The target was UmuD, a subunit of DNA polymerase V from Enterobacteriaceae.

Target sequence: MGFHIPASDYAVERLSLDSRLIPRPTSTYIMQSAETIWRVGIMKDAMLVVDSAATPVDGSIVVCQLNDELRLKRLRFSPVRCIEDLNYPDRHQMLTSETLIMGVVTYIINDARSAELDDCPVI

Starting nanobody, numbered sequentially rather than by an antibody scheme: EVQVVESGGGLVQPGGSLRLSCAASGFTSPVGILAIGWYRQAPGNQHERVAIINNDGSTSYPDSVKGRFTISRDNAKNTGYLQMNSLKSEDTAVYYCATLGPDSNGYLGKYWGQGTQVTVSS

The predicted pose of the binder on its target:
């Protein structure tokens, strides 16, 4: 009477990036990079995993709102609290009450196929 | 689909007050709305941000409205508010609400309403 094969005998567990990359799903969101930032390995159209509840440390890549634009910056605490340009570390500005930090970038996920070969570093 | 609707605009005399509302719907991510902002544009002028409130309740205002305008939010209703006091003729503009938050796939987006007219004149 019938053939009962337990589903577990044929199941392969799905790979899930959520469980590996997103410890706090209620504070984590995705941004897409509008530009390539070579110094930190961000390609155009990269998926940036951002945690709004993460506490930044010195050198964290943060999302901040500047002049009504969302920008990626590096947060520094020493010698003064400032945000640095990711491409040009000598370019920085002081944090003010108008500077809103929206979260810490925890993962950079580049799509190896998103931008044709021209967006990749020359081999 | 995320929708944003402003209300509460109208005609008011100088020195008067208005309260604008920004009702957002369609935010299904557990993250919710990260920020709500109010912007304005008068004919012939550039857009100007007049208030923003973050998820943690922190706020920001330009000097042109600081002390007169107050932004607030009710997260249970997905609604933002702009209380505008001591209104001046230069506050006459179309006021737009923008909401910042992830869509159902977790991608951050900025969503705009169609605007509400505020007119300050005697």
């Amino acid at each position: 009477m019938g053939f009962h094969i337990p589903a577990s005998d044929y199941a392969v567990e799905r790979l899930s990036l959520d469980s590996r990359l997103i410890p706090r799903p209620t504070s984590t969101y995705i941004m897409q990079s509008a530009e390539t930032i070579w110094r930190v390995g961000i390609m155009k159209d990269a998926m940036l995993v951002v945690d709004s509840a993460a506490t930044p440390v010195d050198g964290s890549i943060v999302v901040c709102q500047l002049n009504d634009e969302l920008r990626l910056k590096r947060l520094r605490f020493s010698p003064v609290r400032c945000i640095e340009d990711l491409n040009y570390p000598d370019r920085h500005q002081m944090l003010t009450s108008e500077t809103l930090i929206m979260g810490v970038v925890t993962y950079i996920i580049n799509d190896a196929r998103s931008a044709e070969l021209d967006d990749c570093p020359v081999i | 689909e995320v929708q944003v609707v402003e209300s509460g605009g109208g005609l008011v005399q100088p020195g008067g007050s208005l309260r604008l509302s920004c009702a957002a719907s369609g935010f299904t991510s557990p993250v919710g709305i990260l920020a709500i902002g109010w912007y304005r544009q008068a004919p012939g002028n550039q857009h100007e941000r007049v208030a923003i409130i973050n998820n943690d309740g922190s706020t920001s205002y330009p000097d042109s409205v600081k002390g007169r305008f107050t932004i607030s939010r009710d997260n249970a209703k997905n609604t933002g508010y702009l209380q505008m006091n001591s209104l001046k003729s230069e506050d006459t503009a179309v006021y737009y609400c923008a909401t910042l938050g992830p869509d159902s796939n977790g991608y951050l987006g900025k969503y705009w309403g169609q605007g509400t007219q505020v007119t300050v004149s005697s």

None of these binders was made or tested; all structures and binding effects are computed predictions.

## Variant 1: N54Y

N54, in the binder's CDR2, only grazed target L100 and M102. Taken on its own, N54Y appeared binding-neutral in the predictions and was not kept. The tyrosine packed against target Q65, L100 and M102, but hydrogen bonds from binder Y39 to target D68 and binder S60 to target E98 disappeared, perhaps cancelling the gain.

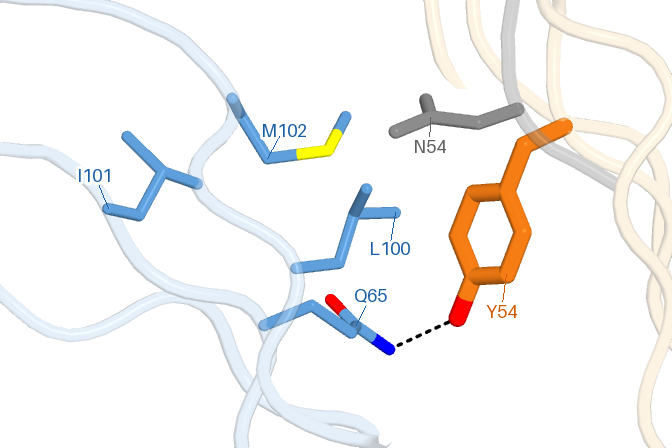
N54Y, with the old side chain in gray, the new one in orange, and target Q65, L100, I101 and M102 in blue. In every panel, a dashed line is a polar contact in that particular model; the text goes by what most predictions agree on, which may be fewer bonds.

## Variant 2: V31F

V31 in CDR1 rested against target T26, S27 and T28. The V31F variant's affinity was estimated to be lower than that of the starting design, so valine stayed. The phenylalanine could not be placed reliably; its ring may have been too large for the site.

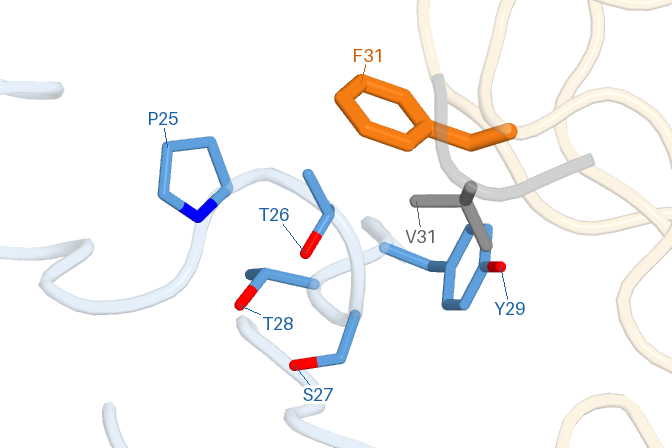
V31F beside target residues P25 to Y29.

## Variant 3: S60N

Here S60N was examined, replacing a CDR2 serine that hydrogen-bonded to target E98. Predicted binding was essentially unaffected, and serine was retained. The asparagine packed against E98 instead, apparently an even trade.

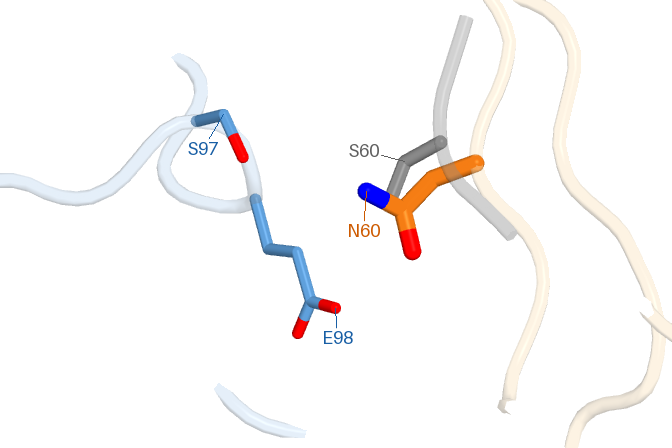
S60N with target S97 and E98.

## Variant 4: G106M

G106 in CDR3 formed a backbone-to-backbone hydrogen bond with target I30. By itself, G106M was predicted to be about neutral and was set aside. Methionine preserved that bond and reached target I22 and T28, while binder L100 lost its packing on target L70, which may have offset the added contact.

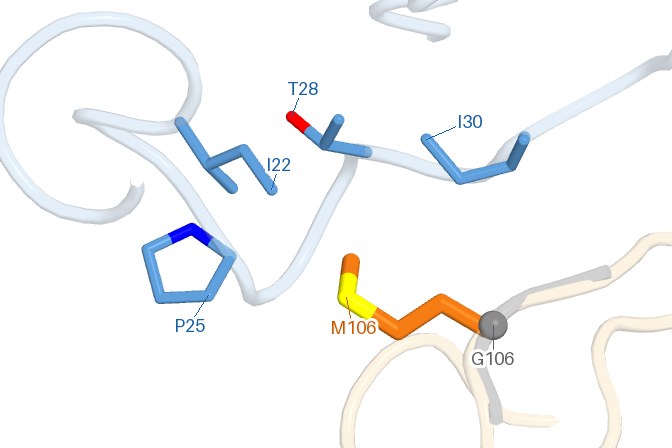
G106M with target I22, P25, T28 and I30.

## Variant 5: I52G

I52 in CDR2 lightly touched target Q65 and L100. The I52G variant's estimated affinity was close to that of the starting design, which remained the best design so far. Glycine only brushed target L100. Binder R49 and N54 gained hydrogen bonds to the target backbone, while Y39 and S60 lost theirs, so neighbors may have compensated for the missing side chain.

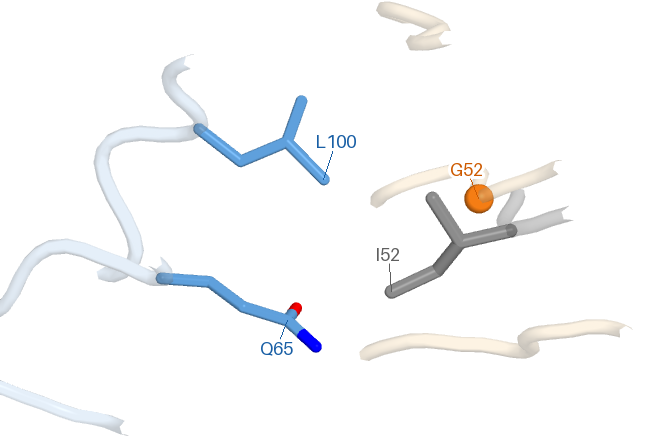
I52G with target Q65 and L100.

## Variant 6: V31I

V31I added a single carbon to the CDR1 valine lying against target T26, S27 and T28. Modelled binding was diminished, and the substitution was dropped. Like phenylalanine, isoleucine had no dependable placement, suggesting little room for anything larger than valine.

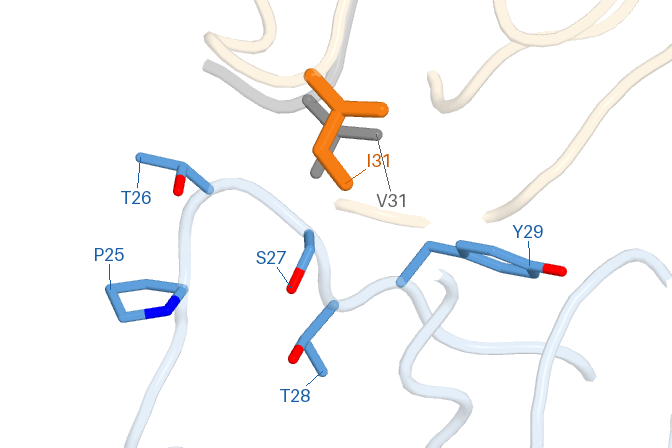
V31I beside target residues P25 to Y29.

## Variant 7: D56R

D56 in CDR2 had no stable contact with the target. Taken on its own, D56R was predicted to favor binding, and it was carried forward. The arginine only skimmed target S52, A53 and A54, but its neighbors engaged: binder I52 packed against target Q65, binder N54 hydrogen-bonded to the backbone of target I101, and binder N55 bonded to target S52. The bond from binder S60 to target E98 was lost. Reversing the charge may have helped CDR2 settle against the target.

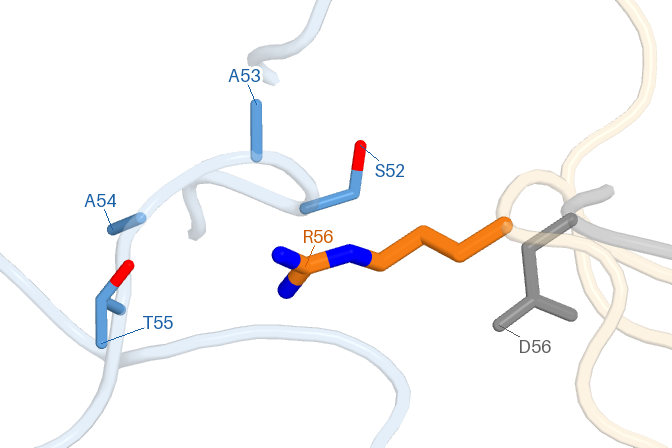
D56R with target S52, A53, A54 and T55.

## Variant 8: Y107W

Y107 in CDR3 lay against target I30. The Y107W variant's affinity was estimated to be higher than that of the best design so far, so the substitution joined D56R. Tryptophan kept the I30 contact and extended over target M31, Q32 and M47. Its broader ring probably buried more of this largely nonpolar strand surface, outweighing the loss of the hydrogen bonds from binder N54 and N55. A close approach of like charges, binder D63 and target E98, also disappeared.

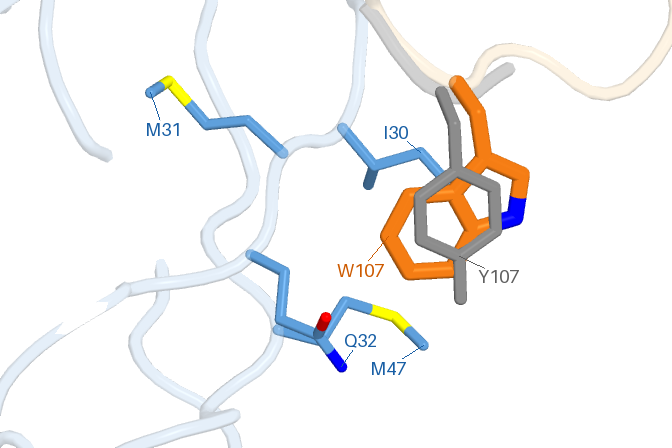
Y107W with target I30, M31, Q32 and M47.

## Variant 9: G101I

Here G101I was examined, at a CDR3 glycine with no lasting target contact. Predicted binding was enhanced, making D56R/Y107W/G101I the best design so far. The isoleucine made no steady contact either, but binder L34 now packed against target M102, and binder N54 met target L100 and regained its bond to the backbone of target I101. The benefit was probably indirect: replacing a flexible glycine can steady a loop and support nearby residues.

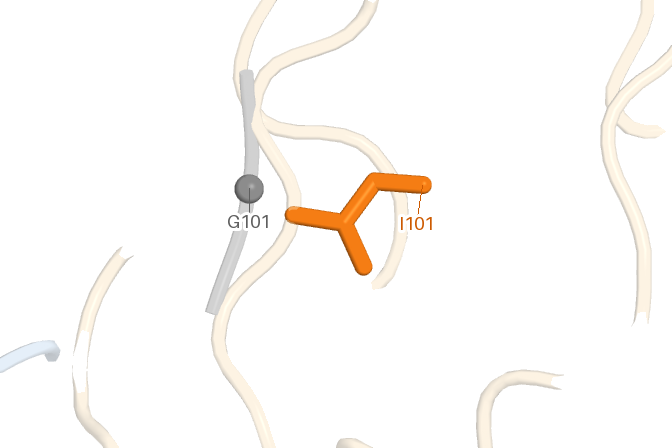
G101I in the binder, with no target residue near enough to be drawn.

## Variant 10: G106F

Binder G106 still held its backbone hydrogen bond with target I30. As a single change, G106F appeared neutral for modelled binding and was not adopted. Phenylalanine kept the bond and lay against target I22, P25 and I30, while binder P30 also reached target P25. As with methionine, there seemed to be room for a large side chain but little reward for it.

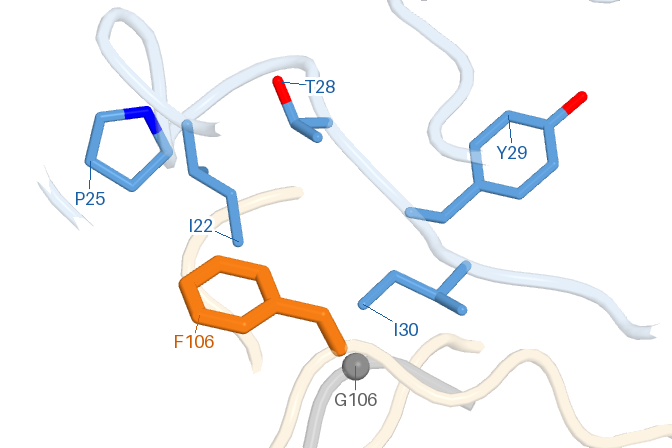
G106F with target I22, P25, T28, Y29 and I30.

## Variant 11: A35L

A35 in CDR1 made only glancing contact with target M102. The A35L variant's computed affinity was close to that of the best design so far, and alanine stayed. Leucine packed against target Q65 and M102, and binder R49 gained a salt bridge with target D68. However, binder L34 lost its packing on target M102, as did binder N54 on target L100, so the leucine may mostly have redistributed contacts.

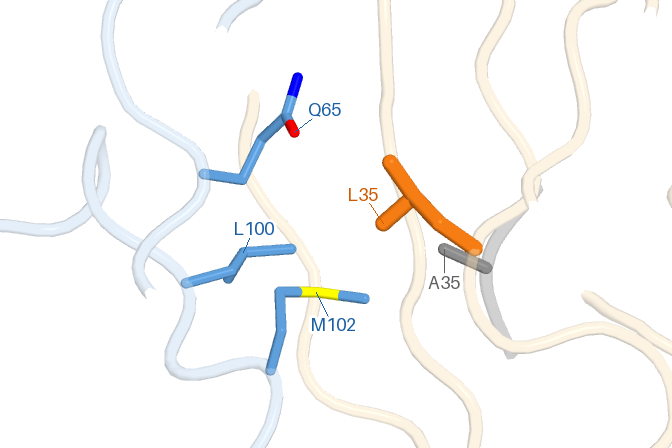
A35L with target Q65, L100 and M102.

## Variant 12: Y61N

Y61N replaced a CDR2 tyrosine that just reached target E98. Predicted binding was largely unchanged, and the substitution was not kept. Asparagine only grazed target S97 and E98, consistent with a peripheral position where neither side chain contributed much.

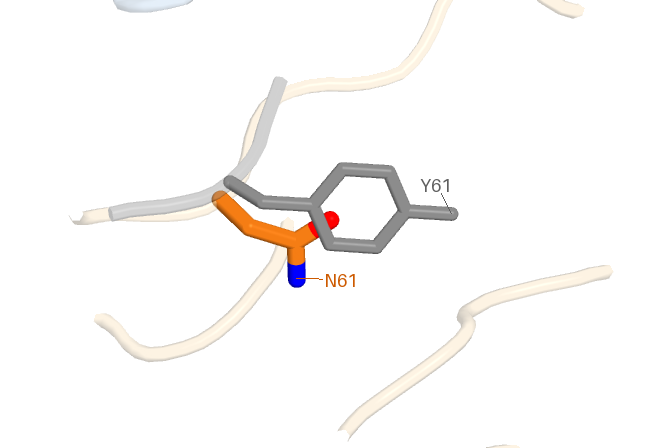
Y61N in the binder, with no target residue near enough to be drawn.

## Variant 13: L100T

The binder's L100, in CDR3, packed against target L70. Taken on its own, L100T was predicted to disfavor binding, so leucine remained. Threonine made no stable target contact, and binder L108 lost its backbone hydrogen bond with target I30. The shorter, more polar side chain probably could not reach L70, loosening CDR3 further along.

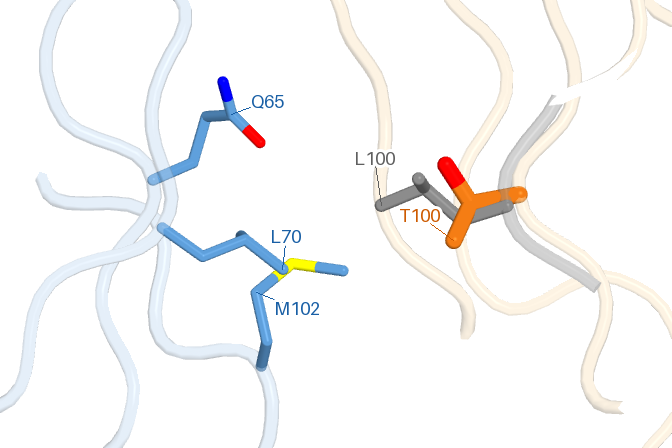
Binder L100T with target Q65, L70 and M102.

## Variant 14: T59Y

T59 in CDR2 brushed target S97 and L100. The T59Y variant's affinity was estimated to be similar to that of the best design so far, which stood unchanged. Despite its size, tyrosine barely met target L100, so it probably buried little extra surface. Binder R56 gained packing and a hydrogen bond with target A53, without evident benefit.

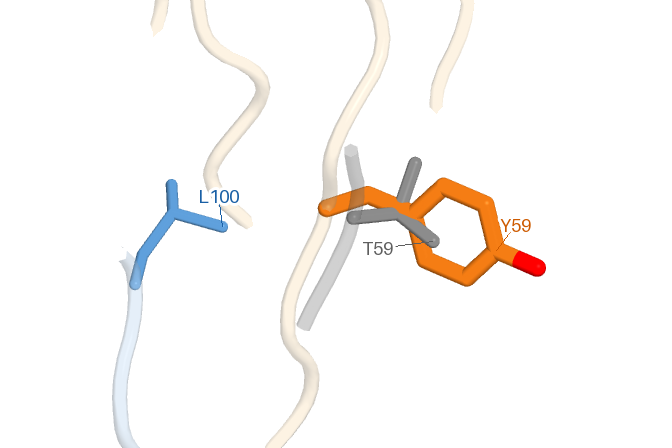
T59Y with target L100.

## Variant 15: G106V

Here G106V was examined, at the CDR3 glycine whose backbone paired with target I30. Predicted binding was greatly diminished, and glycine was retained. Valine kept the hydrogen bond and packed against I30, so the contacts did not explain the drop. Since the larger methionine and phenylalanine were tolerated, size was an unlikely cause. Valine branches right next to the backbone, which may have strained the loop's conformation.

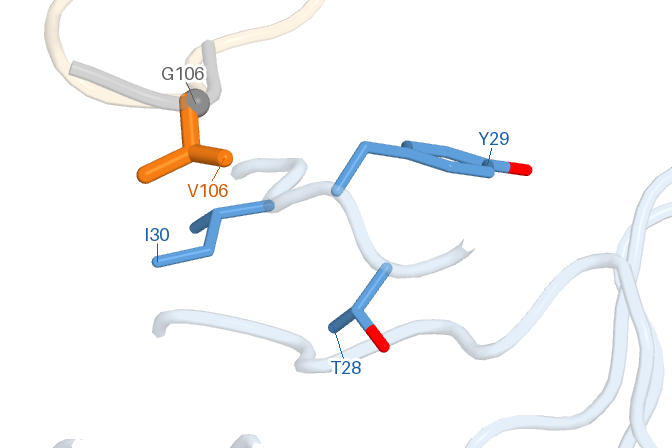
G106V with target T28, Y29 and I30.

## Variant 16: I52K

In the best design so far, I52 in CDR2 packed against target Q65 and L100. By itself, I52K was predicted to disfavor binding strongly and was discarded. Lysine kept both contacts and hydrogen-bonded to the backbones of target Q65 and E98. Binder Y39 and R49 also gained polar contacts, whereas binder N54 lost its packing on target L100 and binder S60 its bond to the target E98 backbone. Glycine had been tolerated here in the starting design, so the charge was the likelier problem: partly burying a lysine can cost more in lost hydration than new hydrogen bonds repay.

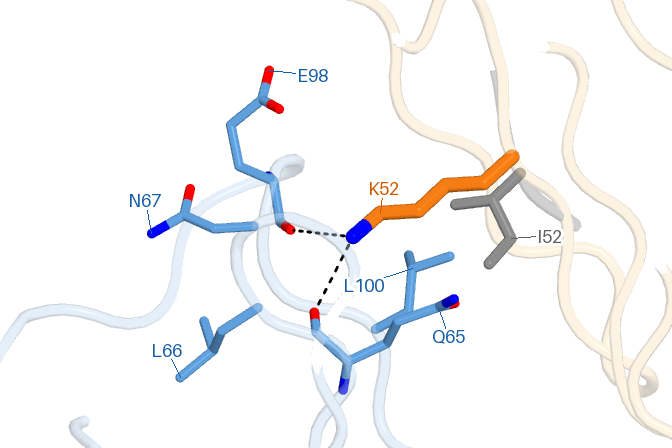
I52K with target Q65, L66, N67, E98 and L100.

## The resulting design

The best design overall was D56R/G101I/Y107W. Its predicted binding was far better than that of the starting nanobody, although the modelled interface was only moderately confident.

Final sequence: EVQVVESGGGLVQPGGSLRLSCAASGFTSPVGILAIGWYRQAPGNQHERVAIINNRGSTSYPDSVKGRFTISRDNAKNTGYLQMNSLKSEDTAVYYCATLIPDSNGWLGKYWGQGTQVTVSS

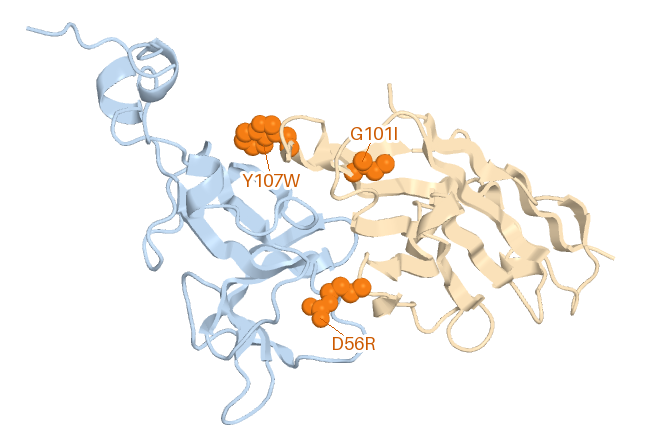
The final complex, with the target in pale blue, the binder in pale orange, and the D56R, G101I and Y107W side chains as orange spheres.

The predictions favored a binder whose CDR3 paired with the target strand around I30, through the backbones of G106 and L108, and covered it with hydrophobic side chains. That meant a broad aromatic ring at binder position 107, with L34, P102 and L108 against target Y29 and a leucine at binder position 100 to reach target L70. In CDR1, P30 and a compact V31 suited the target loop around T26. In CDR2, nonpolar I52 lay against target Q65 and L100, while polar N54, N55 and S60 supplied hydrogen bonds. From the framework, H47 bonded to target D68 and K66 formed a salt bridge with target E98. Arginine at binder position 56 and isoleucine at 101 were favored despite little or no direct contact, probably because they helped position their neighbors.

The predictions argued against enlarging binder V31, shortening binder L100 to threonine, placing valine at 106 or putting lysine at 52. Extra packing from bulkier residues at binder positions 35, 54 and 106 brought no clear predicted gain, so added contacts alone were a poor guide to a better design.